Engineer: The target is an abortive infection family protein from Clostridium estertheticum: MGQGYVTEEWNKSLLRRGTDPKGAIKMSRTLLETTCKYILDKLQVKYKDDEDLPALYNITSKQLNLSPSQEEIIKQILGGCFSIVQGIGSLRNRISDAHGQGIDKTNPYERHAMLTVNAAGTLATFLLQTFEESKI

The starting minibinder is: EEEEEEEEEIEESLDQLMREAKALYRDLRDAFKSSKDPEEKKILRELMKDLTEFMAALEALKRQ

Folding the sequences together gives this model.
Amino acid sequence: MGQGYVTEEWNKSLLRRGTDPKGAIKMSRTLLETTCKYILDKLQVKYKDDEDLPALYNITSKQLNLSPSQEEIIKQILGGCFSIVQGIGSLRNRISDAHGQGIDKTNPYERHAMLTVNAAGTLATFLLQTFEESKI
Amino acid sequence: EEEEEEEEEIEESLDQLMREAKALYRDLRDAFKSSKDPEEKKILRELMKDLTEFMAALEALKRQ
């Protein structure tokens, strides 16, 4: 796996966001998890197979010697990115279930999916580039 | 030279993320203004707050 894999999976998520925004967001989370696992596997660092993304990132960032500010800032970006997903989902469920509106179903959700996919791709790229720079 | 080019690539991606976040923020703000449901307005207000914090974190990373 390398930056080519990240780029390809990122592009797949972007293409999917138009027809399946929820699926594209899941793909972007998986991309980040896979990137973290790849780095940890290469460094022979143990992690649980079912670790969630925040835990995988915490372990990975410690191995990459990110500055304390970078580590925290990226953690905030990851948290905000997927926290916003929860809020958008809550809003959509409230409208769909309670009011039966079918017309305004996609615009803010599709924009959010694009934001999440691009944020995940950018961070996956950053983590992998940082790992490649630190290899011995 | 390669490291400088990679950093410029990330900066361009962060700039694009900021533009996308601002577009989403405008959508949420417009929905907030037009909403008549107090619970919907509450959710929108929290989303806008979370998005503001996300944008601040993007700016902070860009300056690193």

How does it sit?

Analyst: All structures and outcomes here are computed, not measured. The binder's first helix lays I10, L17 and L24 along the target from F126 to P108. Its second sets L47, F54 and L61 against a largely nonpolar strip from target L91 to I73. Binder D27 and D37 form salt bridges with target R111 and R94.

Engineer: What about changing the binder's E to Q at position 40, I to V at 43 and A to R at 57?

Analyst: E40 and I43 touch target L91, and A57 touches target I77. The modelled interaction gets weaker, with no reliable placement. Arginine may fit poorly against nonpolar I77.

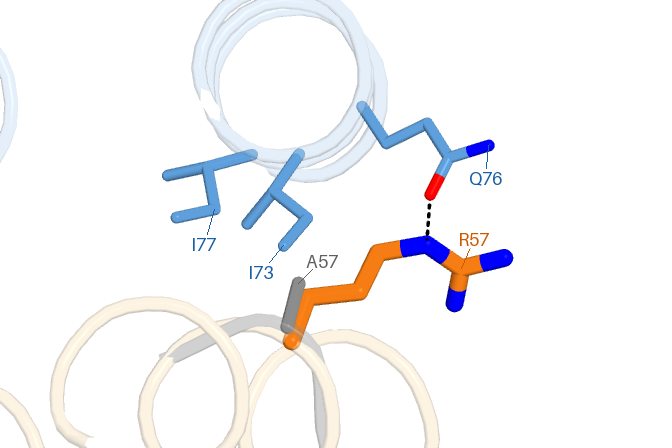
A to R at position 57 near target I73, Q76 and I77, with the old side chain gray, the new orange and target residues blue. Throughout, dashed lines are the polar contacts of just the one model drawn; the text follows the consensus of the predictions, so the two can differ.

Engineer: And L to E at position 17, L to R at 24 and F to L at 54?

Analyst: L17 meets target N118, A119 and T122, L24 meets target P108 and H112, and F54 lies around target C81. The modelled interaction gets much weaker. The pose is uncertain, but burying new charges is probably costly.

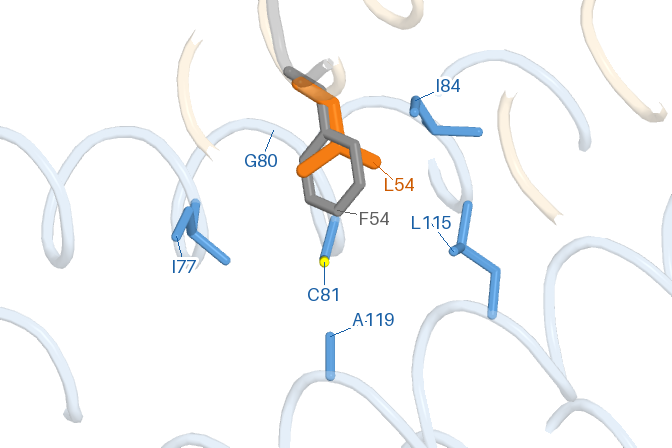
F to L at position 54, near target I77, C81 and I84.

Engineer: E to T at position 6, D to Q at 37 and L to Y at 61?

Analyst: E6 touches target Q129, D37 pairs with target R94, and L61 rests on target I73, I74 and I77. This mutant's modelled interaction is far weaker, its placement unresolved. Losing the salt bridge or crowding the isoleucines could contribute.

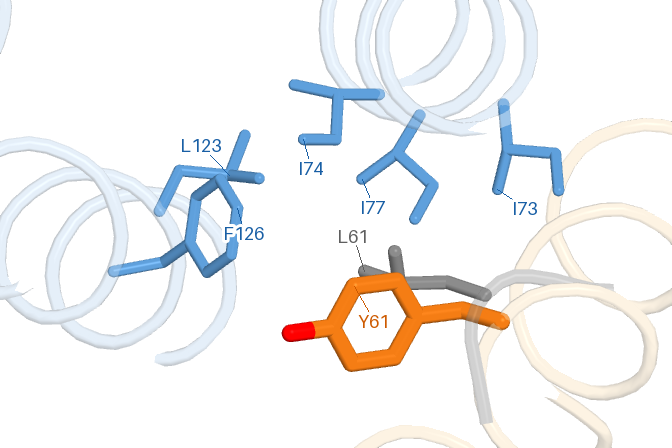
L to Y at position 61, near target I73, I74 and I77.

Engineer: E to L at position 6, L to I at 17 and I to V at 43?

Analyst: The originals lie against target Q129, A119 and L91, respectively. The modelled interaction weakens. L6 and V43 only graze the target, and I17 trades target T122 for L115, suggesting a looser fit.

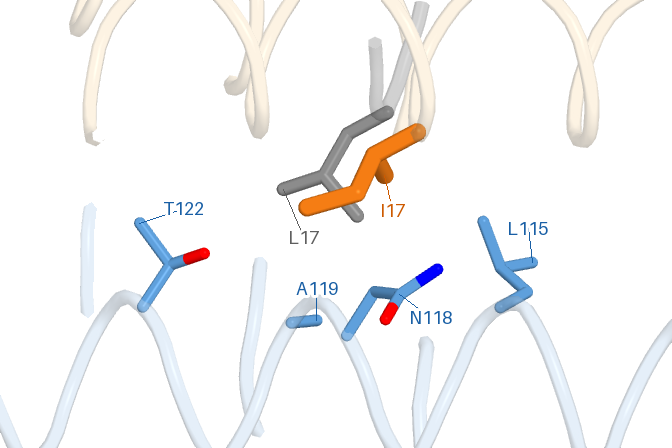
L to I at position 17, near target L115, A119 and T122.

Engineer: D to M at position 27, E to R at 39 and Q to E at 64?

Analyst: D27 pairs with target R111, E39 touches target R94, and Q64 hydrogen-bonds to target S69. The modelled interaction becomes much weaker, without a dependable pose. Removing acids beside the target's arginines plausibly hurts.

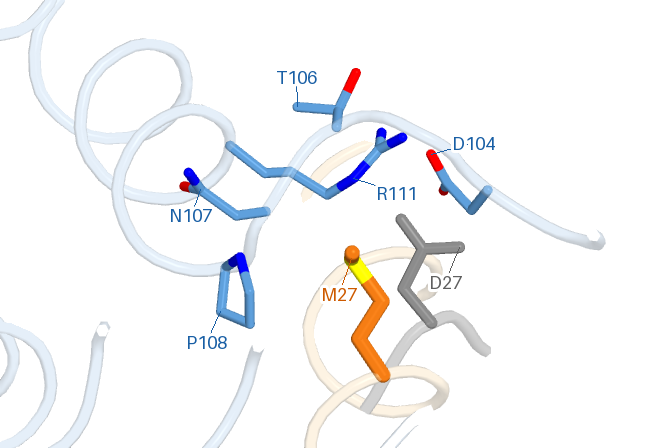
D to M at position 27, near target P108 and R111.

Engineer: How about S to A at position 13, D to P at 50 and A to S at 57?

Analyst: These touch target T122, I84 and I77, respectively. The modelled interaction gets weaker. New contacts are unclear, though proline may disrupt the second helix.

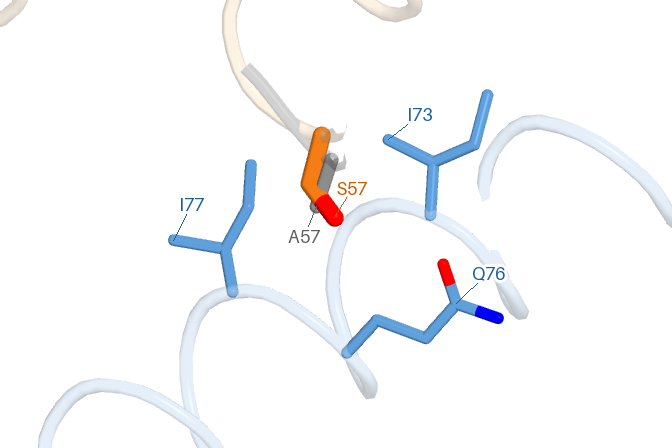
A to S at position 57, near target I73, Q76 and I77.

Engineer: E to L at position 20, L to Y at 24 and L to F at 47?

Analyst: E20 hydrogen-bonds to target N118, L24 meets target H112, and L47 nestles among target I84, G87, I88 and L91. A weaker modelled interaction follows, with no settled pose. The hydrogen bond may be missed, or the rings may be too bulky.

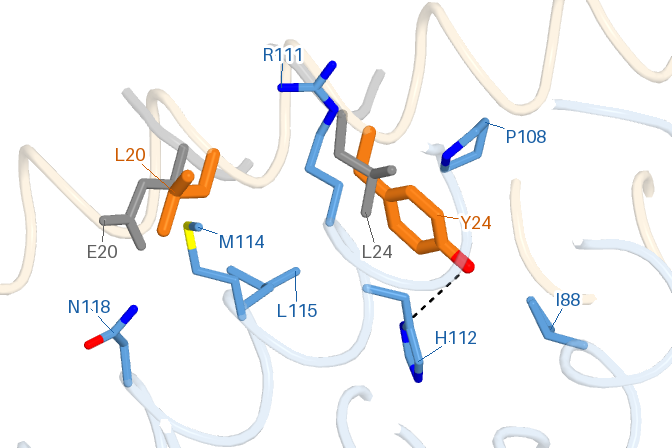
L to Y at position 24 and E to L at 20, near target H112 and N118.

Engineer: S to G at position 13, E to I at 39 and L to M at 61?

Analyst: Their respective target partners include T122, R94 and I74. The modelled interaction weakens sharply, and the binder cannot be placed reliably. Glycine may destabilize the first helix, among other possible causes.

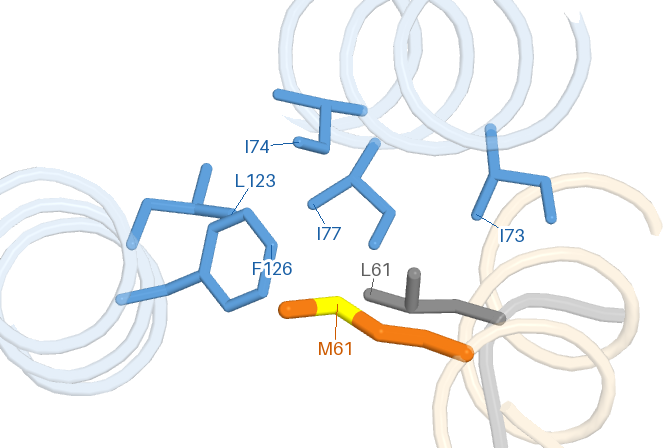
L to M at position 61, near target I73, I74 and I77.

Engineer: E to N at position 6, F to Y at 32 and D to I at 50?

Analyst: E6 sits near the like-charged target E133, F32 has no steady contact, and D50 touches target I84. The modelled interaction gets stronger, making this the best design so far and the base for further mutations. I50 covers target G80, S83 and I84, N6 touches target Q129, and Y32 stays unengaged. Less repulsion and better nonpolar packing may both help.

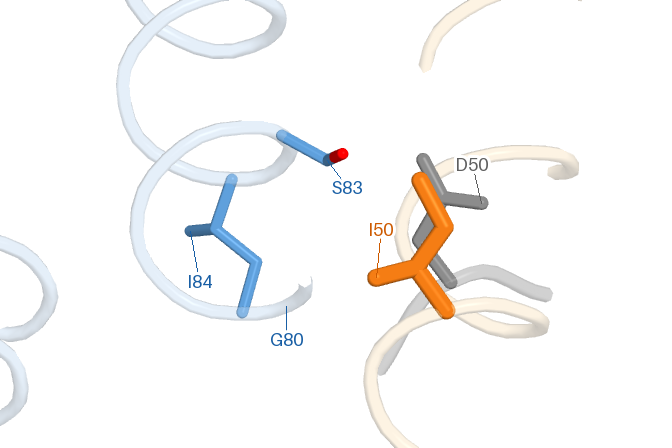
D to I at position 50, near target G80, S83 and I84.

Engineer: L to N at position 14, A to F at 60 and L to I at 61?

Analyst: L14 touches target T122, while A60 and L61 share target I73. The modelled interaction is much weaker than for the best design so far. With the pose uncertain, disturbed packing on either helix is only a guess.

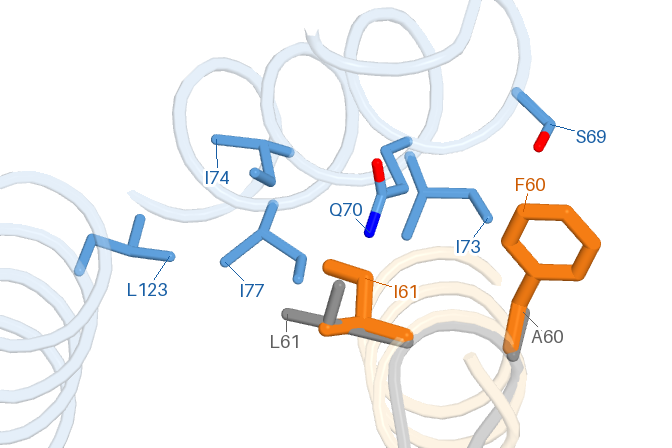
L to I at position 61 and A to F at 60, overlaid on the earlier design's pose near target I73, I74 and I77.

Engineer: E to L at position 2, S to H at 13 and A to Q at 31?

Analyst: E2 has no steady partner, S13 touches target T122, and A31 grazes target I103. The modelled interaction strengthens, and all three mutations carry forward. H13 reaches target W10 as well as T122, Q31 brushes target P108, and L2 has no steady contact here. Binder N6 gains hydrogen bonds to target Q129 and E133. Those bonds and histidine's longer reach may explain the gain.

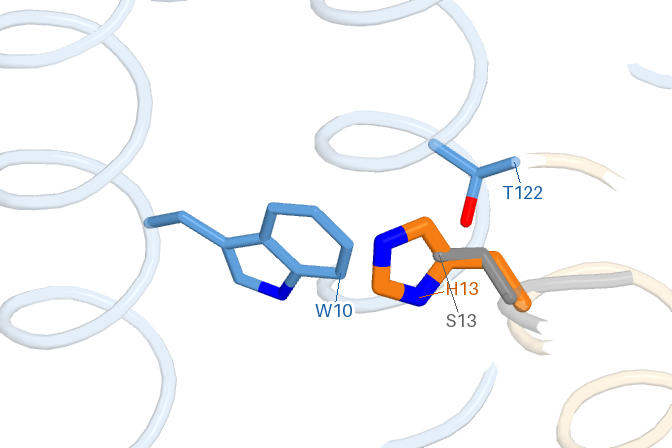
S to H at position 13, near target W10 and T122.

Engineer: N to L at position 6, L to Y at 28 and I to T at 50?

Analyst: N6 makes those hydrogen bonds, L28 touches target P108, and I50 touches target I84. The modelled interaction gets weaker. L6 loses the bonds, a likely cost, while Y28 only skims target I88 and T50 keeps its partner.

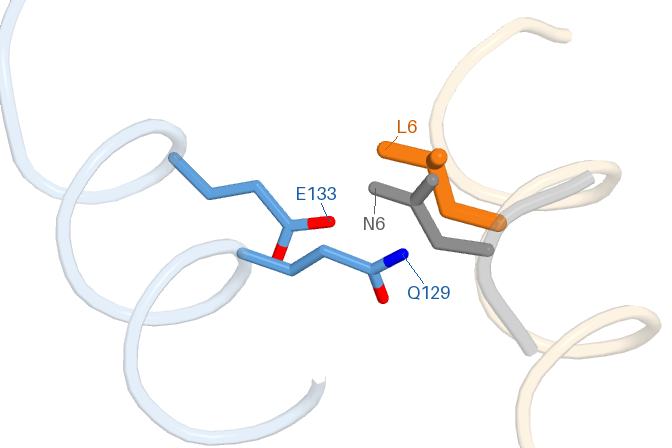
N to L at position 6, near target Q129 and E133.

Engineer: E to R at position 20, L to M at 28 and Q to N at 31?

Analyst: E20 meets target M114 and N118, and the others lie by target P108. The modelled interaction turns far weaker, leaving no trustworthy pose. A positive charge may be unwelcome near target R111.

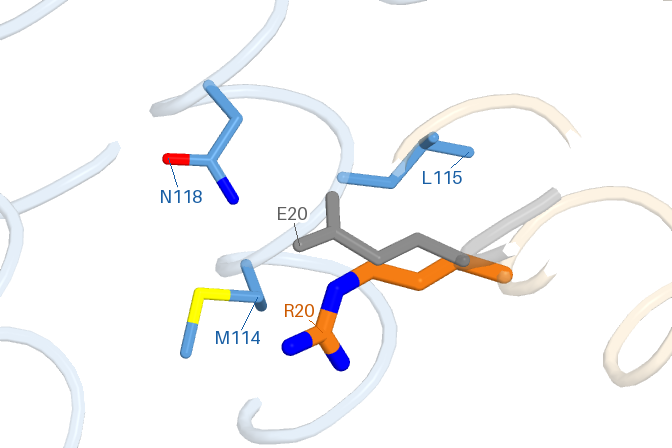
E to R at position 20, near target M114, L115 and N118.

Engineer: What of L to A at position 17, L to S at 44 and I to V at 50?

Analyst: L17 covers target N118, A119 and T122, L44 touches target L91, and I50 touches target I84. The modelled interaction gets much weaker. V50 still packs against the target, but A17 and S44 hardly reach it, so losing the leucines probably matters more.

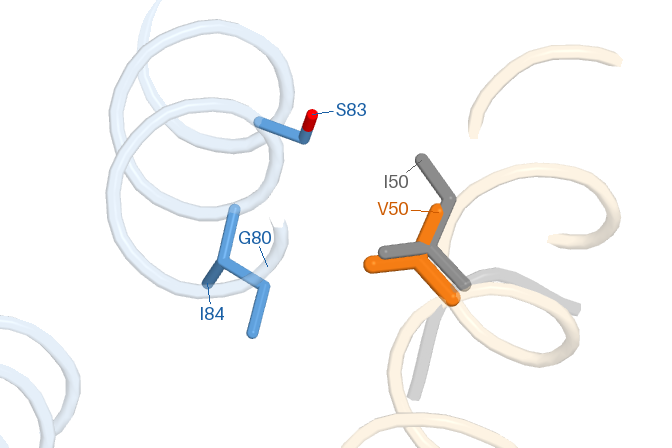
I to V at position 50, near target G80, S83 and I84.

Engineer: L to I at position 14, E to K at 20 and L to F at 61?

Analyst: L14 grazes target T122, E20 bonds to target N118, and L61 meets target I73, I74 and I77. The modelled interaction weakens greatly. I14 changes little, K20 loses the bond, and F61 adds target F126 while binder A57 leaves target I77. The charge reversal or the ring's bulk could be responsible.

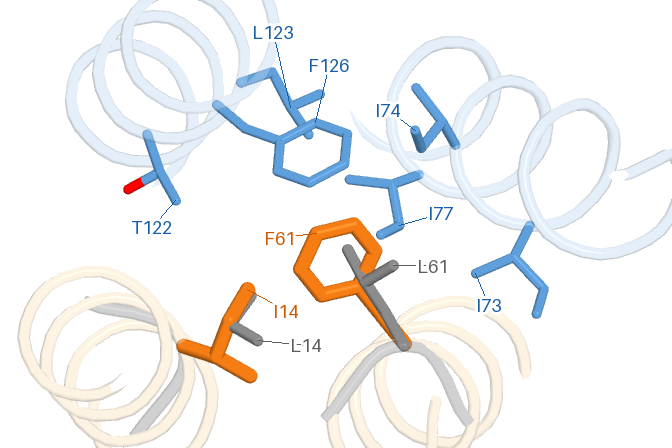
L to F at position 61 and L to I at 14, near target I77, T122 and F126.

Engineer: E to S at position 3, F to I at 54 and A to R at 60?

Analyst: E3 sits against target E133, F54 spans target I77, G80, C81 and L115, and A60 touches target I73. The modelled interaction gets stronger, and this mutant becomes the best design so far. S3 hydrogen-bonds to target E133 and R60 to target Q76, while I54 keeps only target G80 and C81. Relieved repulsion and new bonds probably help, though no mutation is isolated.

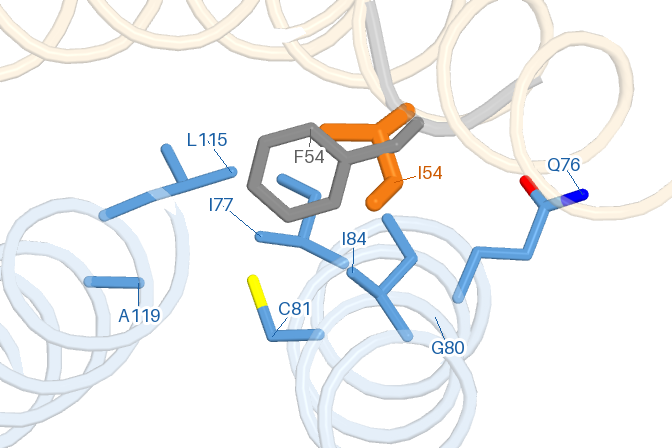
F to I at position 54, near target I77, G80 and C81.

Engineer: L to N at position 17, A to G at 21 and R to E at 60?

Analyst: L17 sits around target A119, A21 brushes target L115, and R60 bonds to target Q76. The modelled interaction is far weaker. N17 hydrogen-bonds to target T122 and the A119 backbone, G21 stays marginal, and E60 loses its bond. Polar contacts may not repay the loss of buried leucine, and glycine may loosen the helix.

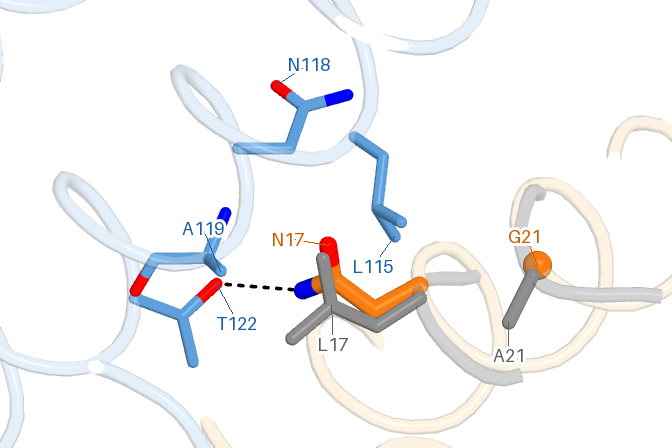
L to N at position 17 and A to G at 21, near target L115, A119 and T122.

Engineer: E to V at position 9, E to L at 20 and L to A at 58?

Analyst: E9 and E20 hydrogen-bond to target Q129 and N118, and L58 touches target I77. The modelled interaction gets weaker. L20 lies against target M114, L115 and N118, but both bonds vanish, and V9 and A58 scarcely reach their partners. The added packing apparently cannot offset those losses.

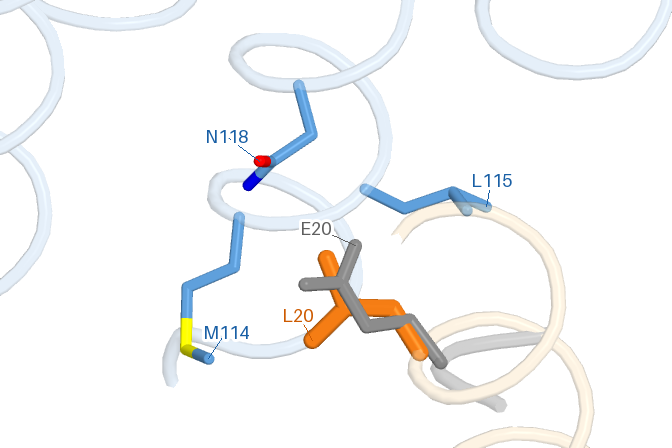
E to L at position 20, near target M114, L115 and N118.

Engineer: Which design is best overall?

Analyst: The one carrying L2, S3, N6, H13, Q31, Y32, I50, I54 and R60: ELSEENEEEIEEHLDQLMREAKALYRDLRDQYKSSKDPEEKKILRELMKILTEIMAALERLKRQ

Its modelled interaction is far stronger than the starting design's, with a confidently predicted interface where L2 now rests on target F126, Q129, T130 and E133.

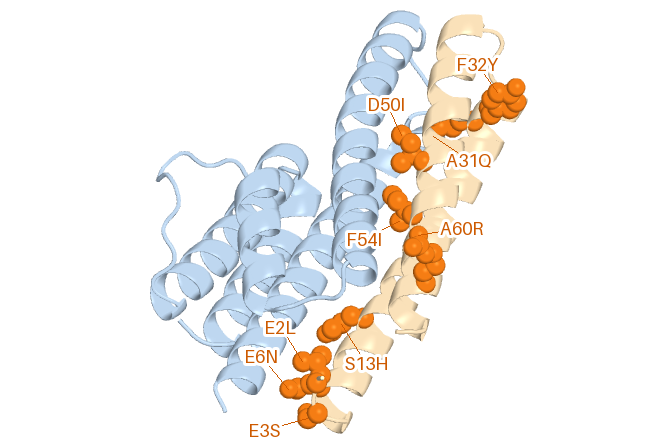
The final complex, with the target pale blue, the binder pale orange and side chains that differ from the start as orange spheres.

Engineer: What does this target want from a binder?

Analyst: The predictions favor a nonpolar core on both binder helices: I10, L17 and L24 on the first, and L44, L47, I50, I54, L58 and L61 along the target's isoleucine-rich strip. Around it they favor neutral hydrogen-bonding side chains at binder positions 3 and 6 facing target E133, histidine at 13 beside target W10, glutamate at 20 for target N118, arginine at 60 for target Q76, and acids at 27 and 37 for the target's arginines.

They disfavor acids beside target E133, small or polar residues at binder position 17, positive charge at 20, replacing L61, and glycine or proline within the helices. Because the mutations come in groups, each single-position preference remains an inference.